Designing a nanobody against a rhodanese-like protein

The target is a rhodanese-like domain-containing protein from Alphaproteobacteria. The site centres on a loop with exposed backbone, flanked by helices and loops rich in acidic side chains.

Target sequence: MVDTQTVRARLDDGRDDWTLLDVREIGEVEDASIAAARHIYLGHLNEEWQELDKDRAYTLMCASGKRATVAAGWLASKGFEKLDIYLGSMGAWQASQDQRD

Starting nanobody: EVQLQASGGGFVQPGGSLRLSCAASGSISRFYAMGWFRQAPGKEREFVSAIEVRGRPRSYYADSVKGRFTISRDNSKNTVYLQMNSLRAEDTATYYCAPTPGGYRAPSYRYWGQGTQVTVSS

This is the structural model for those sequences.
Amino acid sequence: MVDTQTVRARLDDGRDDWTLLDVREIGEVEDASIAAARHIYLGHLNEEWQELDKDRAYTLMCASGKRATVAAGWLASKGFEKLDIYLGSMGAWQASQDQRD
Amino acid sequence: EVQLQASGGGFVQPGGSLRLSCAASGSISRFYAMGWFRQAPGKEREFVSAIEVRGRPRSYYADSVKGRFTISRDNSKNTVYLQMNSLRAEDTATYYCAPTPGGYRAPSYRYWGQGTQVTVSS
Repeated sequence: MVDTQTVRARLDDGRDDWTLLDVREIGEVEDASIAAARHIYLGHLNEEWQELDKDRAYTLMCASGKRATVAAGWLASKGFEKLDIYLGSMGAWQASQDQRD
Repeated sequence: EVQLQASGGGFVQPGGSLRLSCAASGSISRFYAMGWFRQAPGKEREFVSAIEVRGRPRSYYADSVKGRFTISRDNSKNTVYLQMNSLRAEDTATYYCAPTPGGYRAPSYRYWGQGTQVTVSS
């Protein structure tokens, strides 16, 4: 849904109505992460979703986008309406770092 | 890379107060949330409190410290504070601060520092 440049712009903006949500496992996040992202492991989302604010917009991410899509569908079933997917997720983020020359 | 320095520990009698500081060498708004954790000798590391550092602040507390501890932040000083009141012997521990991207569940150990010792004893 959204690309790396959109995600960077939103992070730089510091909005209080949007959160980047990383659904990867803890080990993956410890190895490499977007530091400003909220992290909820997908396997714990059914226990932790009530900490999220349905009035906020969420951009879901993982390593490549597959798990983020599952997470978005699950949150939509709970009434979240402002959801999109960071296309390419951590893979795209890391590739953009390689191209910053 | 941002470095975090916890300070403000010391010796205090039961019922006393201390204020801990977690100073960052750069902007704390690069993180989602910051938290305080503690570990006493021979015990596992325990979550104490966390605060969201982006947007509207929301704060979280372990049940054992609710009503006694207050977490706060000052983004202009890149610092998070823990006001500890009504201290008890069981609060004795080394206190650490770290980013906590999962709300308050797990610290980011990449930024784990030395901590600051709090000792509550008569």

Every effect on binding described here is judged by computer from a predicted structure of the interface, with nothing measured. Numbering is sequential along each chain.

At the start, the binder's Arg30 and Tyr32 in CDR1 and Pro101 in CDR3 form backbone hydrogen bonds with the target's Ala36, Ala35 and His39, respectively. Each round applies its swaps to the running best and is compared with it.

1. What does Y32W do in CDR1? The modelled interface improves, and the swap is kept. Tryptophan gives up the tyrosine's hydrogen bonds to target Ala35 and Arg38 but still rests against Ala37 and Arg38. Its larger ring may cover this patch better. Binder Tyr104 also gains a hydrogen bond to target Glu51.

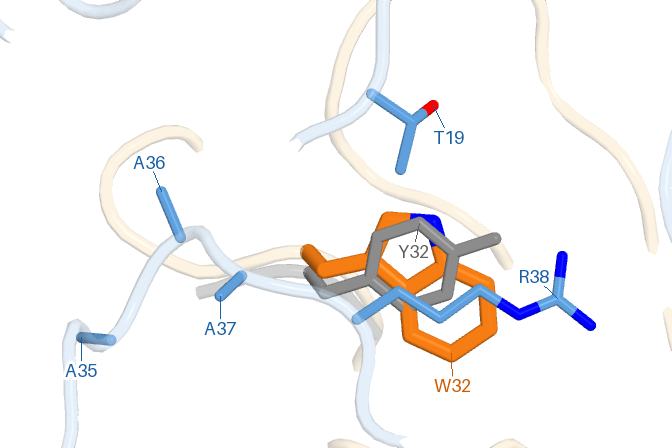
Y32W beside target Ala37 and Arg38, with the old side chain gray, the new one orange and target residues blue. In every panel, a dashed line is a polar contact in that particular model; some don't hold up in repeat predictions, and the text doesn't count them.

2. How does R58G/G102Y, spanning CDR2 and CDR3, fare? It is predicted to bind far more weakly and is dropped. Beforehand, binder Arg58 hydrogen-bonds to the backbone of target Glu51, and binder Gly102 grazes target His39. The variant cannot be placed reliably. Crowding at 102 or a looser CDR2 could be responsible.

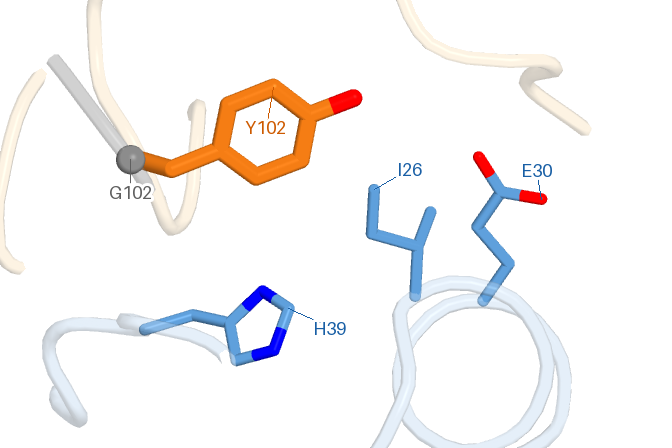
G102Y near target Ile26, Glu30 and His39.

3. What follows from P101K in CDR3? The design is predicted to bind more tightly and becomes the running best. Lysine keeps proline's backbone pairing with target His39, lies against Val29 and hydrogen-bonds to the backbone of Ile34, Ala35 and Ala37. Its long chain probably delivers a positive tip to the loop's carbonyl oxygens.

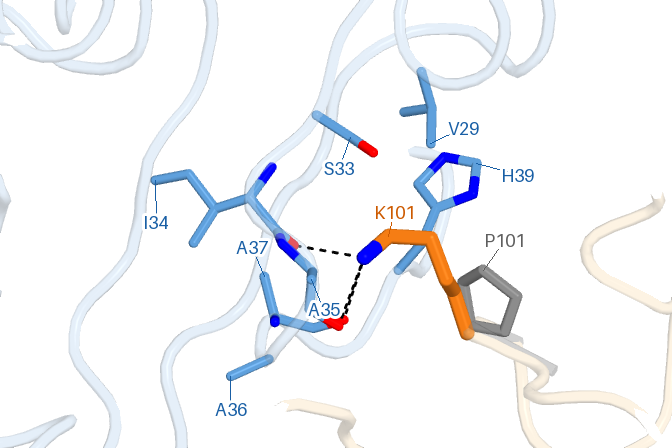
P101K among target Val29, Ile34, Ala35, Ala37 and His39.

4. What about F31Y/R58Y? The modelled interface improves, and both swaps carry forward. In CDR1, Tyr31 settles against target Ala35, which phenylalanine only brushes. In CDR2, Tyr58 trades arginine's bond to the target Glu51 backbone for a hydrogen bond to target Asp17 and packing against target Arg56. It also removes a positive charge near target Arg38, plausibly easing repulsion. Among other gains, the binder's own Arg56 forms a salt bridge with target Asp17. Neither swap can take the credit alone.

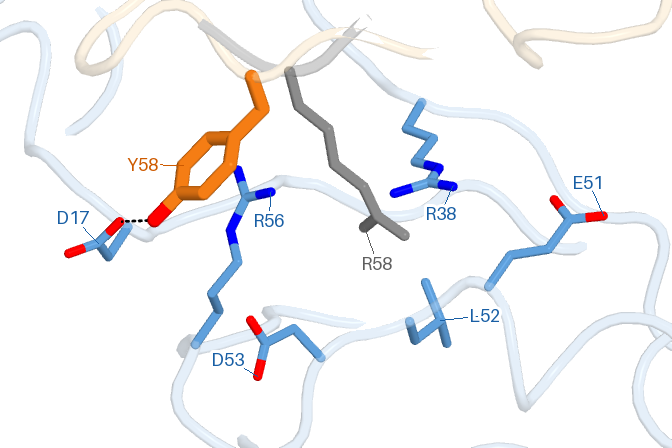
R58Y with target Asp17, Arg38, Glu51 and Arg56.

5. How does W32K affect the design? Predicted binding is much weaker, so tryptophan stays. Its ring lies against target Arg38, whereas the lysine variant finds no dependable binding position. Replacing a broad aromatic surface with a positive charge beside an arginine is a likely cause.

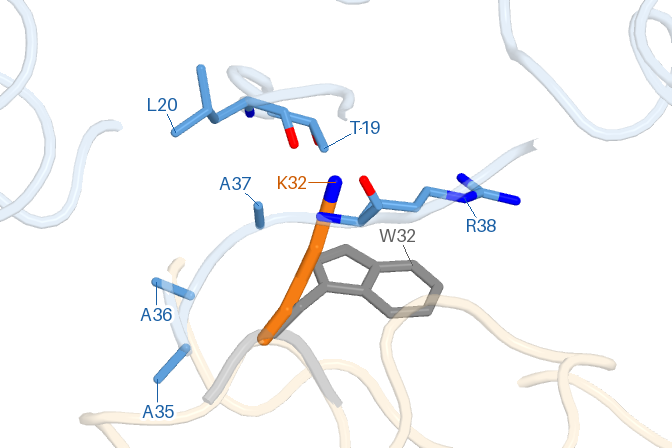
W32K laid onto the earlier design's pose, near target Ala37 and Arg38.

6. What happens with R30L in CDR1? The modelled interface is essentially unchanged, and Arg30 is retained. Both residues make the same backbone hydrogen bond with target Ala36, suggesting that the main chain does the work here.

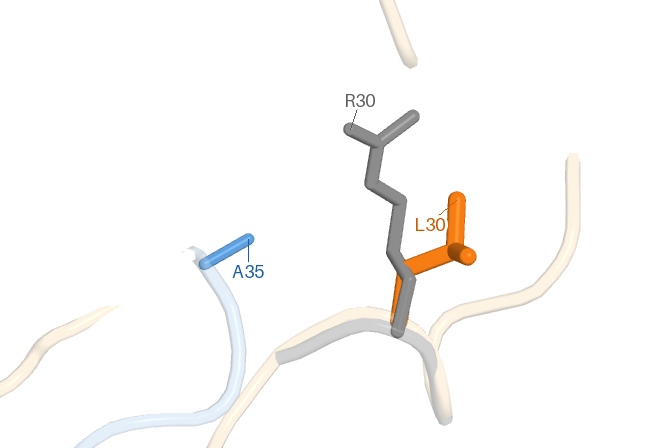
R30L near target Ala35.

7. Where does V53L/Y109H lead? The modelled interface deteriorates sharply, and the pair is discarded. Neither position, in CDR2 and CDR3 respectively, holds a consistent target contact before or after. Yet binder Arg30, Arg54 and Arg56 lose contacts with target Ala36, Leu11 and Asp17, while binder Glu52 gains a salt bridge to target Arg38. An indirect change in loop shape may be the reason.

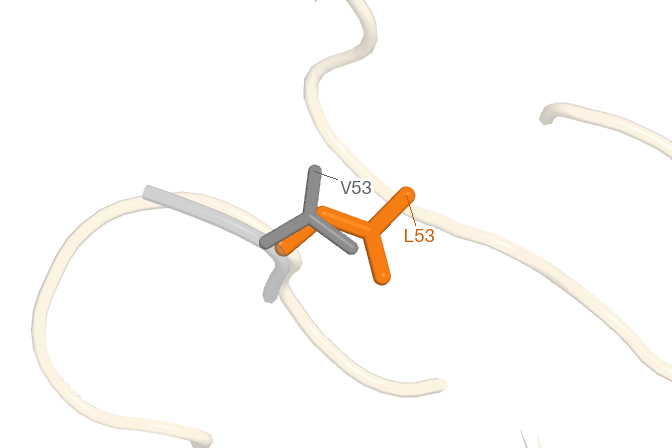
V53L, with no target residue close enough to draw.

8. What does R56Y do in CDR2? The variant is predicted to bind much more weakly and is set aside. Arginine's salt bridge with target Asp17 gives way to a glancing contact with Asp16, and binder Lys101 stops packing against target His39. This acidic target loop seems to suit a flexible, positive side chain better than a neutral ring.

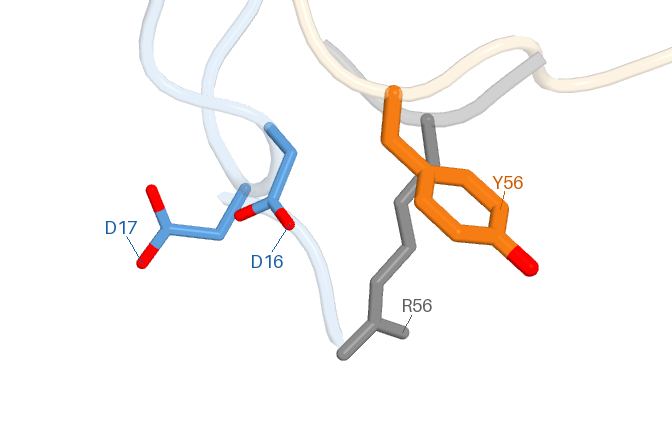
R56Y beside target Asp16 and Asp17.

9. How does Y104K/R110H in CDR3 turn out? It is predicted to bind more tightly, and both swaps join the running best. Tyr104's contacts with target Glu48 and Glu51 disappear, and neither new residue engages the target steadily. Binder Arg105 gains packing against target His44 and a salt bridge with Glu47, and binder Lys101 now touches target Arg38. Binder Arg56 loses its bridge to target Asp17, so that bridge appears dispensable. CDR3 may sit better overall, though the contacts do not single out a cause.

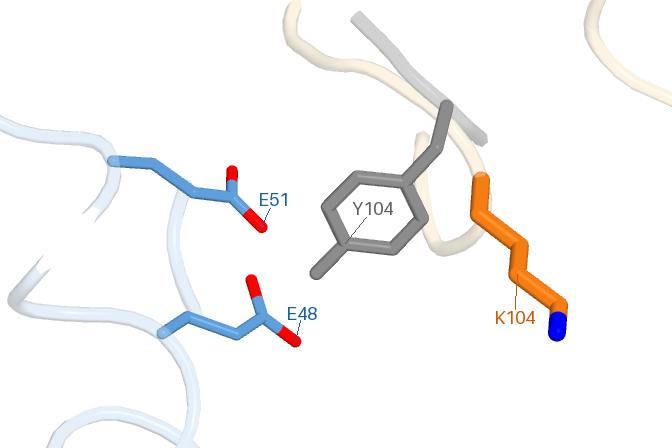
Y104K near target Glu48 and Glu51.

10. What comes of K101H? The modelled interface deteriorates, and lysine remains. Histidine keeps hydrogen bonds to target Ala37 and His39 and adds one to Ser33, but loses those to the Ile34 and Ala35 backbone. A shorter, mostly neutral side chain probably serves these carbonyls less well.

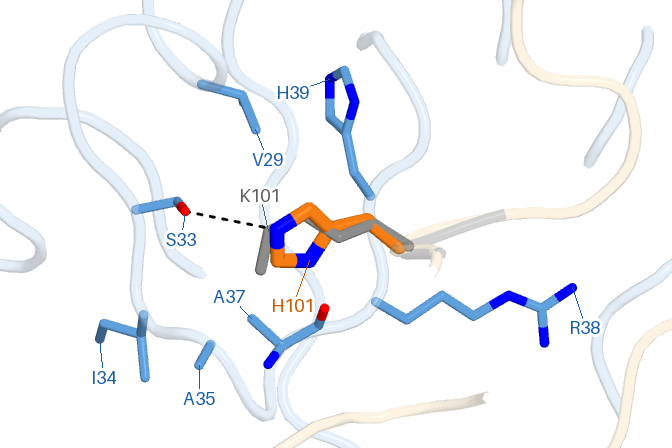
K101H among target Ser33, Ile34, Ala35, Ala37 and His39.

11. What is the effect of E52Y in CDR2? Binding is predicted to be far weaker, and the swap is dropped. Glutamate forms a salt bridge with target Arg56, while the tyrosine variant yields no trustworthy arrangement of the complex. Lost charge pairing, added bulk or both may account for it.

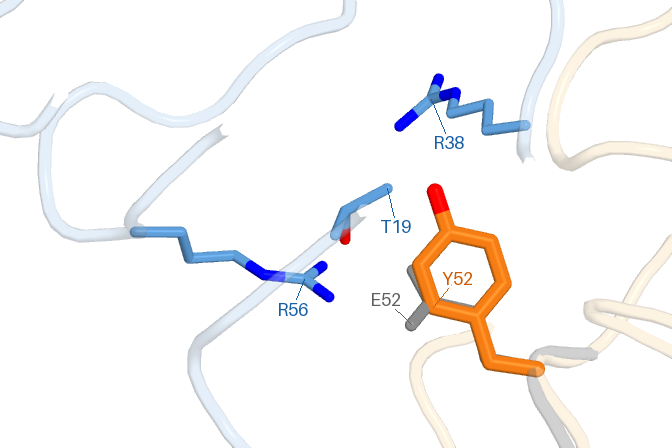
E52Y laid onto the earlier design's pose, with target Thr19, Arg38 and Arg56.

12. How does G55R/Y58R in CDR2 compare? It is predicted to bind more weakly, so the running best stands. Arg55 forms a salt bridge with target Asp16, which glycine hardly reaches, and Arg58 exchanges tyrosine's packing against target Arg56 for a bond to the Glu51 backbone. Binder Arg54 moves from target Leu11 toward Asp16 and Thr19. Binder Trp32 also loses a backbone bond to target Ala35 that the running best has regained. These losses seem to outweigh the new contacts.

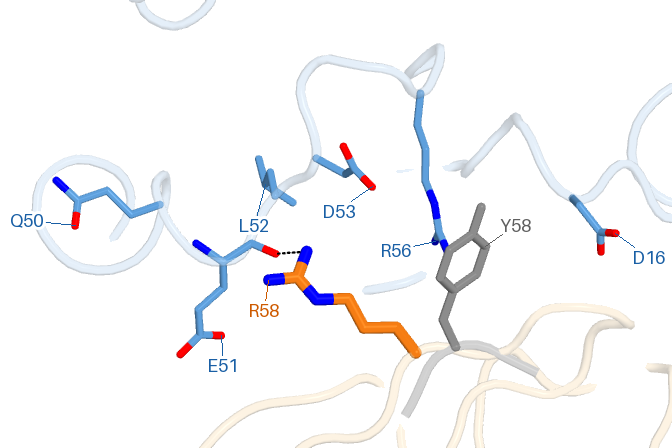
Y58R near target Glu51 and Arg56.

13. What about E52S/S108R? The modelled interface deteriorates greatly, and neither swap is kept. In CDR3, Arg108 replaces serine's backbone bond to target Glu30 with salt bridges to Glu30 and Asp31. However, Ser52 loses the bridge to target Arg56, and the binder shifts position. Together with round 11, this suggests that Glu52 matters, although Arg108 may contribute to the shift.

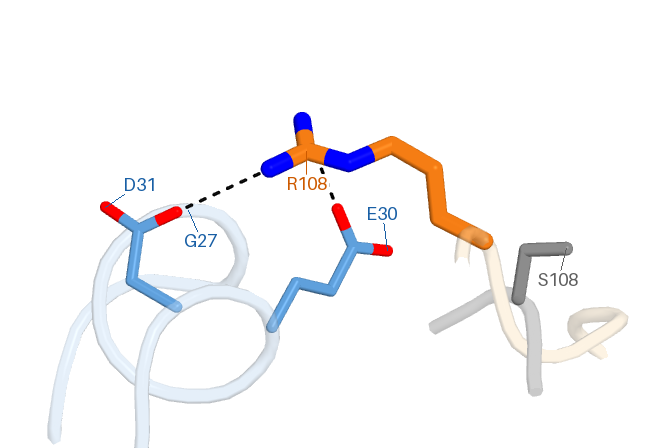
S108R near target Glu30 and Asp31, with the old binder laid onto the new pose.

14. What does W32Y/K101E bring? The design is predicted to bind far more weakly and is discarded. Tyr32 preserves tryptophan's contacts and adds a hydrogen bond to target Arg38, but Glu101 retains only the backbone pairing with target His39. Glutamate is the likelier cause, since its negative tip cannot donate hydrogen bonds to carbonyls, but this round does not isolate it.

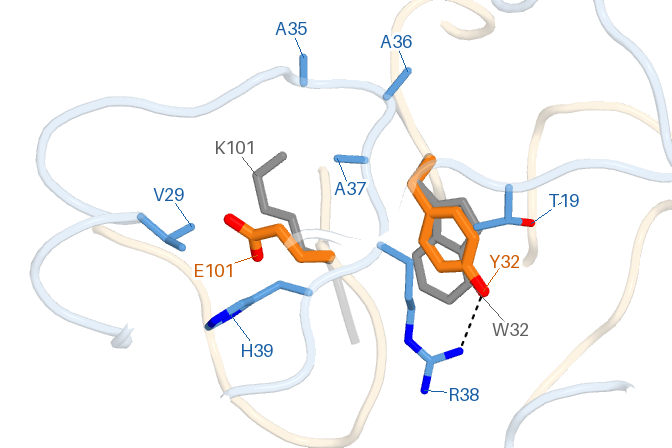
W32Y/K101E with target Val29, Ala35, Ala37, Arg38 and His39.

15. How does K101T fare? The modelled interface deteriorates markedly, and lysine stays. Threonine holds only the backbone pairing with target His39, and binder Pro107 and Ser108 lose contacts too. It is presumably too short to reach the carbonyls that lysine engages.

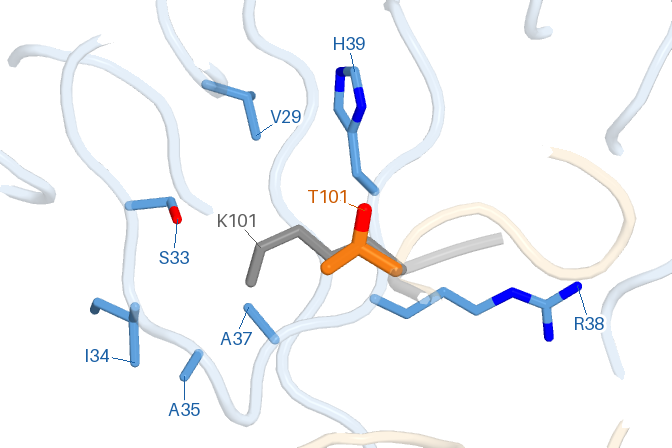
K101T among target Val29, Ile34, Ala35, Ala37 and His39.

16. What happens with H110Y in CDR3? Predicted binding is about the same, and His110 is retained. Neither residue has a lasting target contact. Binder Arg105 loses its contacts with target His44, Glu47 and Glu48 at no evident cost, which cautions against crediting Arg105 for round 9.

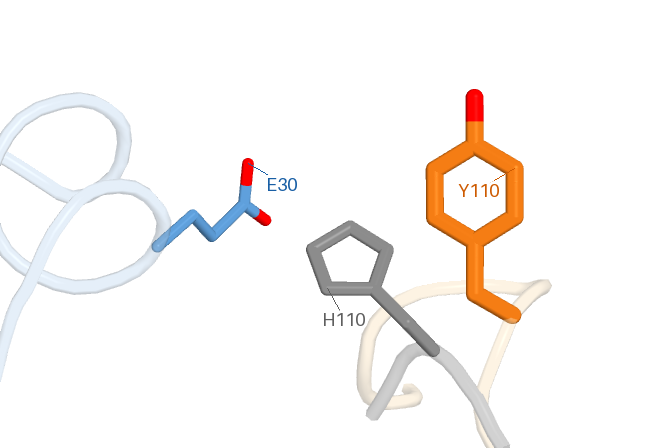
H110Y near target Glu30.

17. Where does M34V/K101Y lead? The variant is predicted to bind much more weakly and is not carried forward. Binder position 34, in CDR1, makes no steady contact either way. Tyr101 lies against target Ile26, Val29, Glu30 and His39 but lacks lysine's bonds to the Ile34, Ala35 and Ala37 backbone. The binder shifts, and its Trp32 loses contact with target Ala35 and Ala36. Losing lysine probably contributes, though an internal effect of Val34 cannot be excluded.

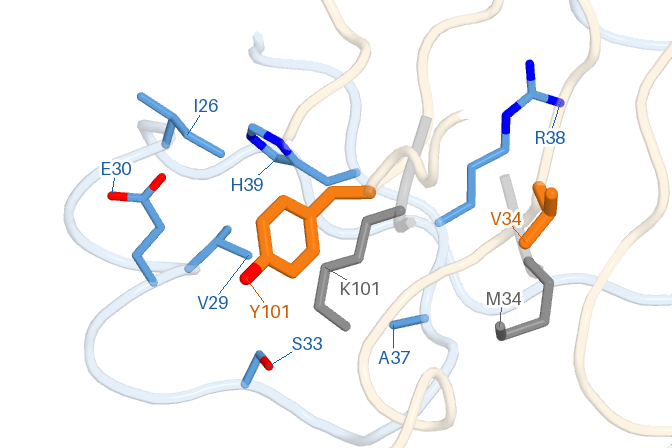
M34V/K101Y with target Ile26, Val29, Glu30 and His39.

The best design overall comes from round 9 and carries F31Y/Y32W/R58Y/P101K/Y104K/R110H. It is predicted to bind far more tightly than the starting nanobody, and its interface is modelled with confidence.

Final sequence: EVQLQASGGGFVQPGGSLRLSCAASGSISRYWAMGWFRQAPGKEREFVSAIEVRGRPYSYYADSVKGRFTISRDNSKNTVYLQMNSLRAEDTATYYCAPTKGGKRAPSYHYWGQGTQVTVSS

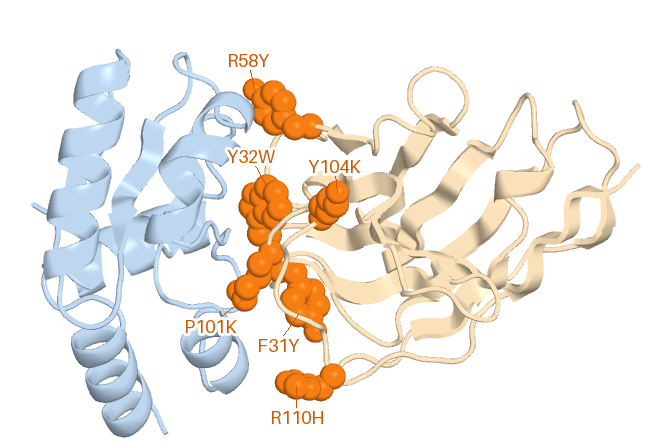
The whole final complex, with the target pale blue, the binder pale orange and side chains that differ from the start as orange spheres.

The predictions favor a binder that grips the target loop from Ile34 to His39. Binder positions 30, 32 and 101 pair with its backbone. Position 30 tolerates leucine, while 32 does best with tryptophan against target Ala37 and Arg38. At 101, lysine outperforms every alternative tried, apparently because it combines reach with a positive, hydrogen-donating tip.

Around this core, the predictions favor an acidic residue at binder 52 facing target Arg56, and arginine at binder 56 beside target Asp16 and Asp17. Tyrosines at 31 and 58, like Lys104 and His110, are supported only as pairs. Binder Arg54 rests against target Leu11, and binder Pro107 and Ser108 meet the helix around target Glu30, though none is tested alone.

The changes to avoid, by these predictions, are lysine at 32, tyrosine at 56, loss of the charge at 52, and short, acidic or aromatic side chains at 101. Swaps at positions that do not touch the target can still be costly, and extra salt bridges at the rim do not appear to make up for a disturbed core.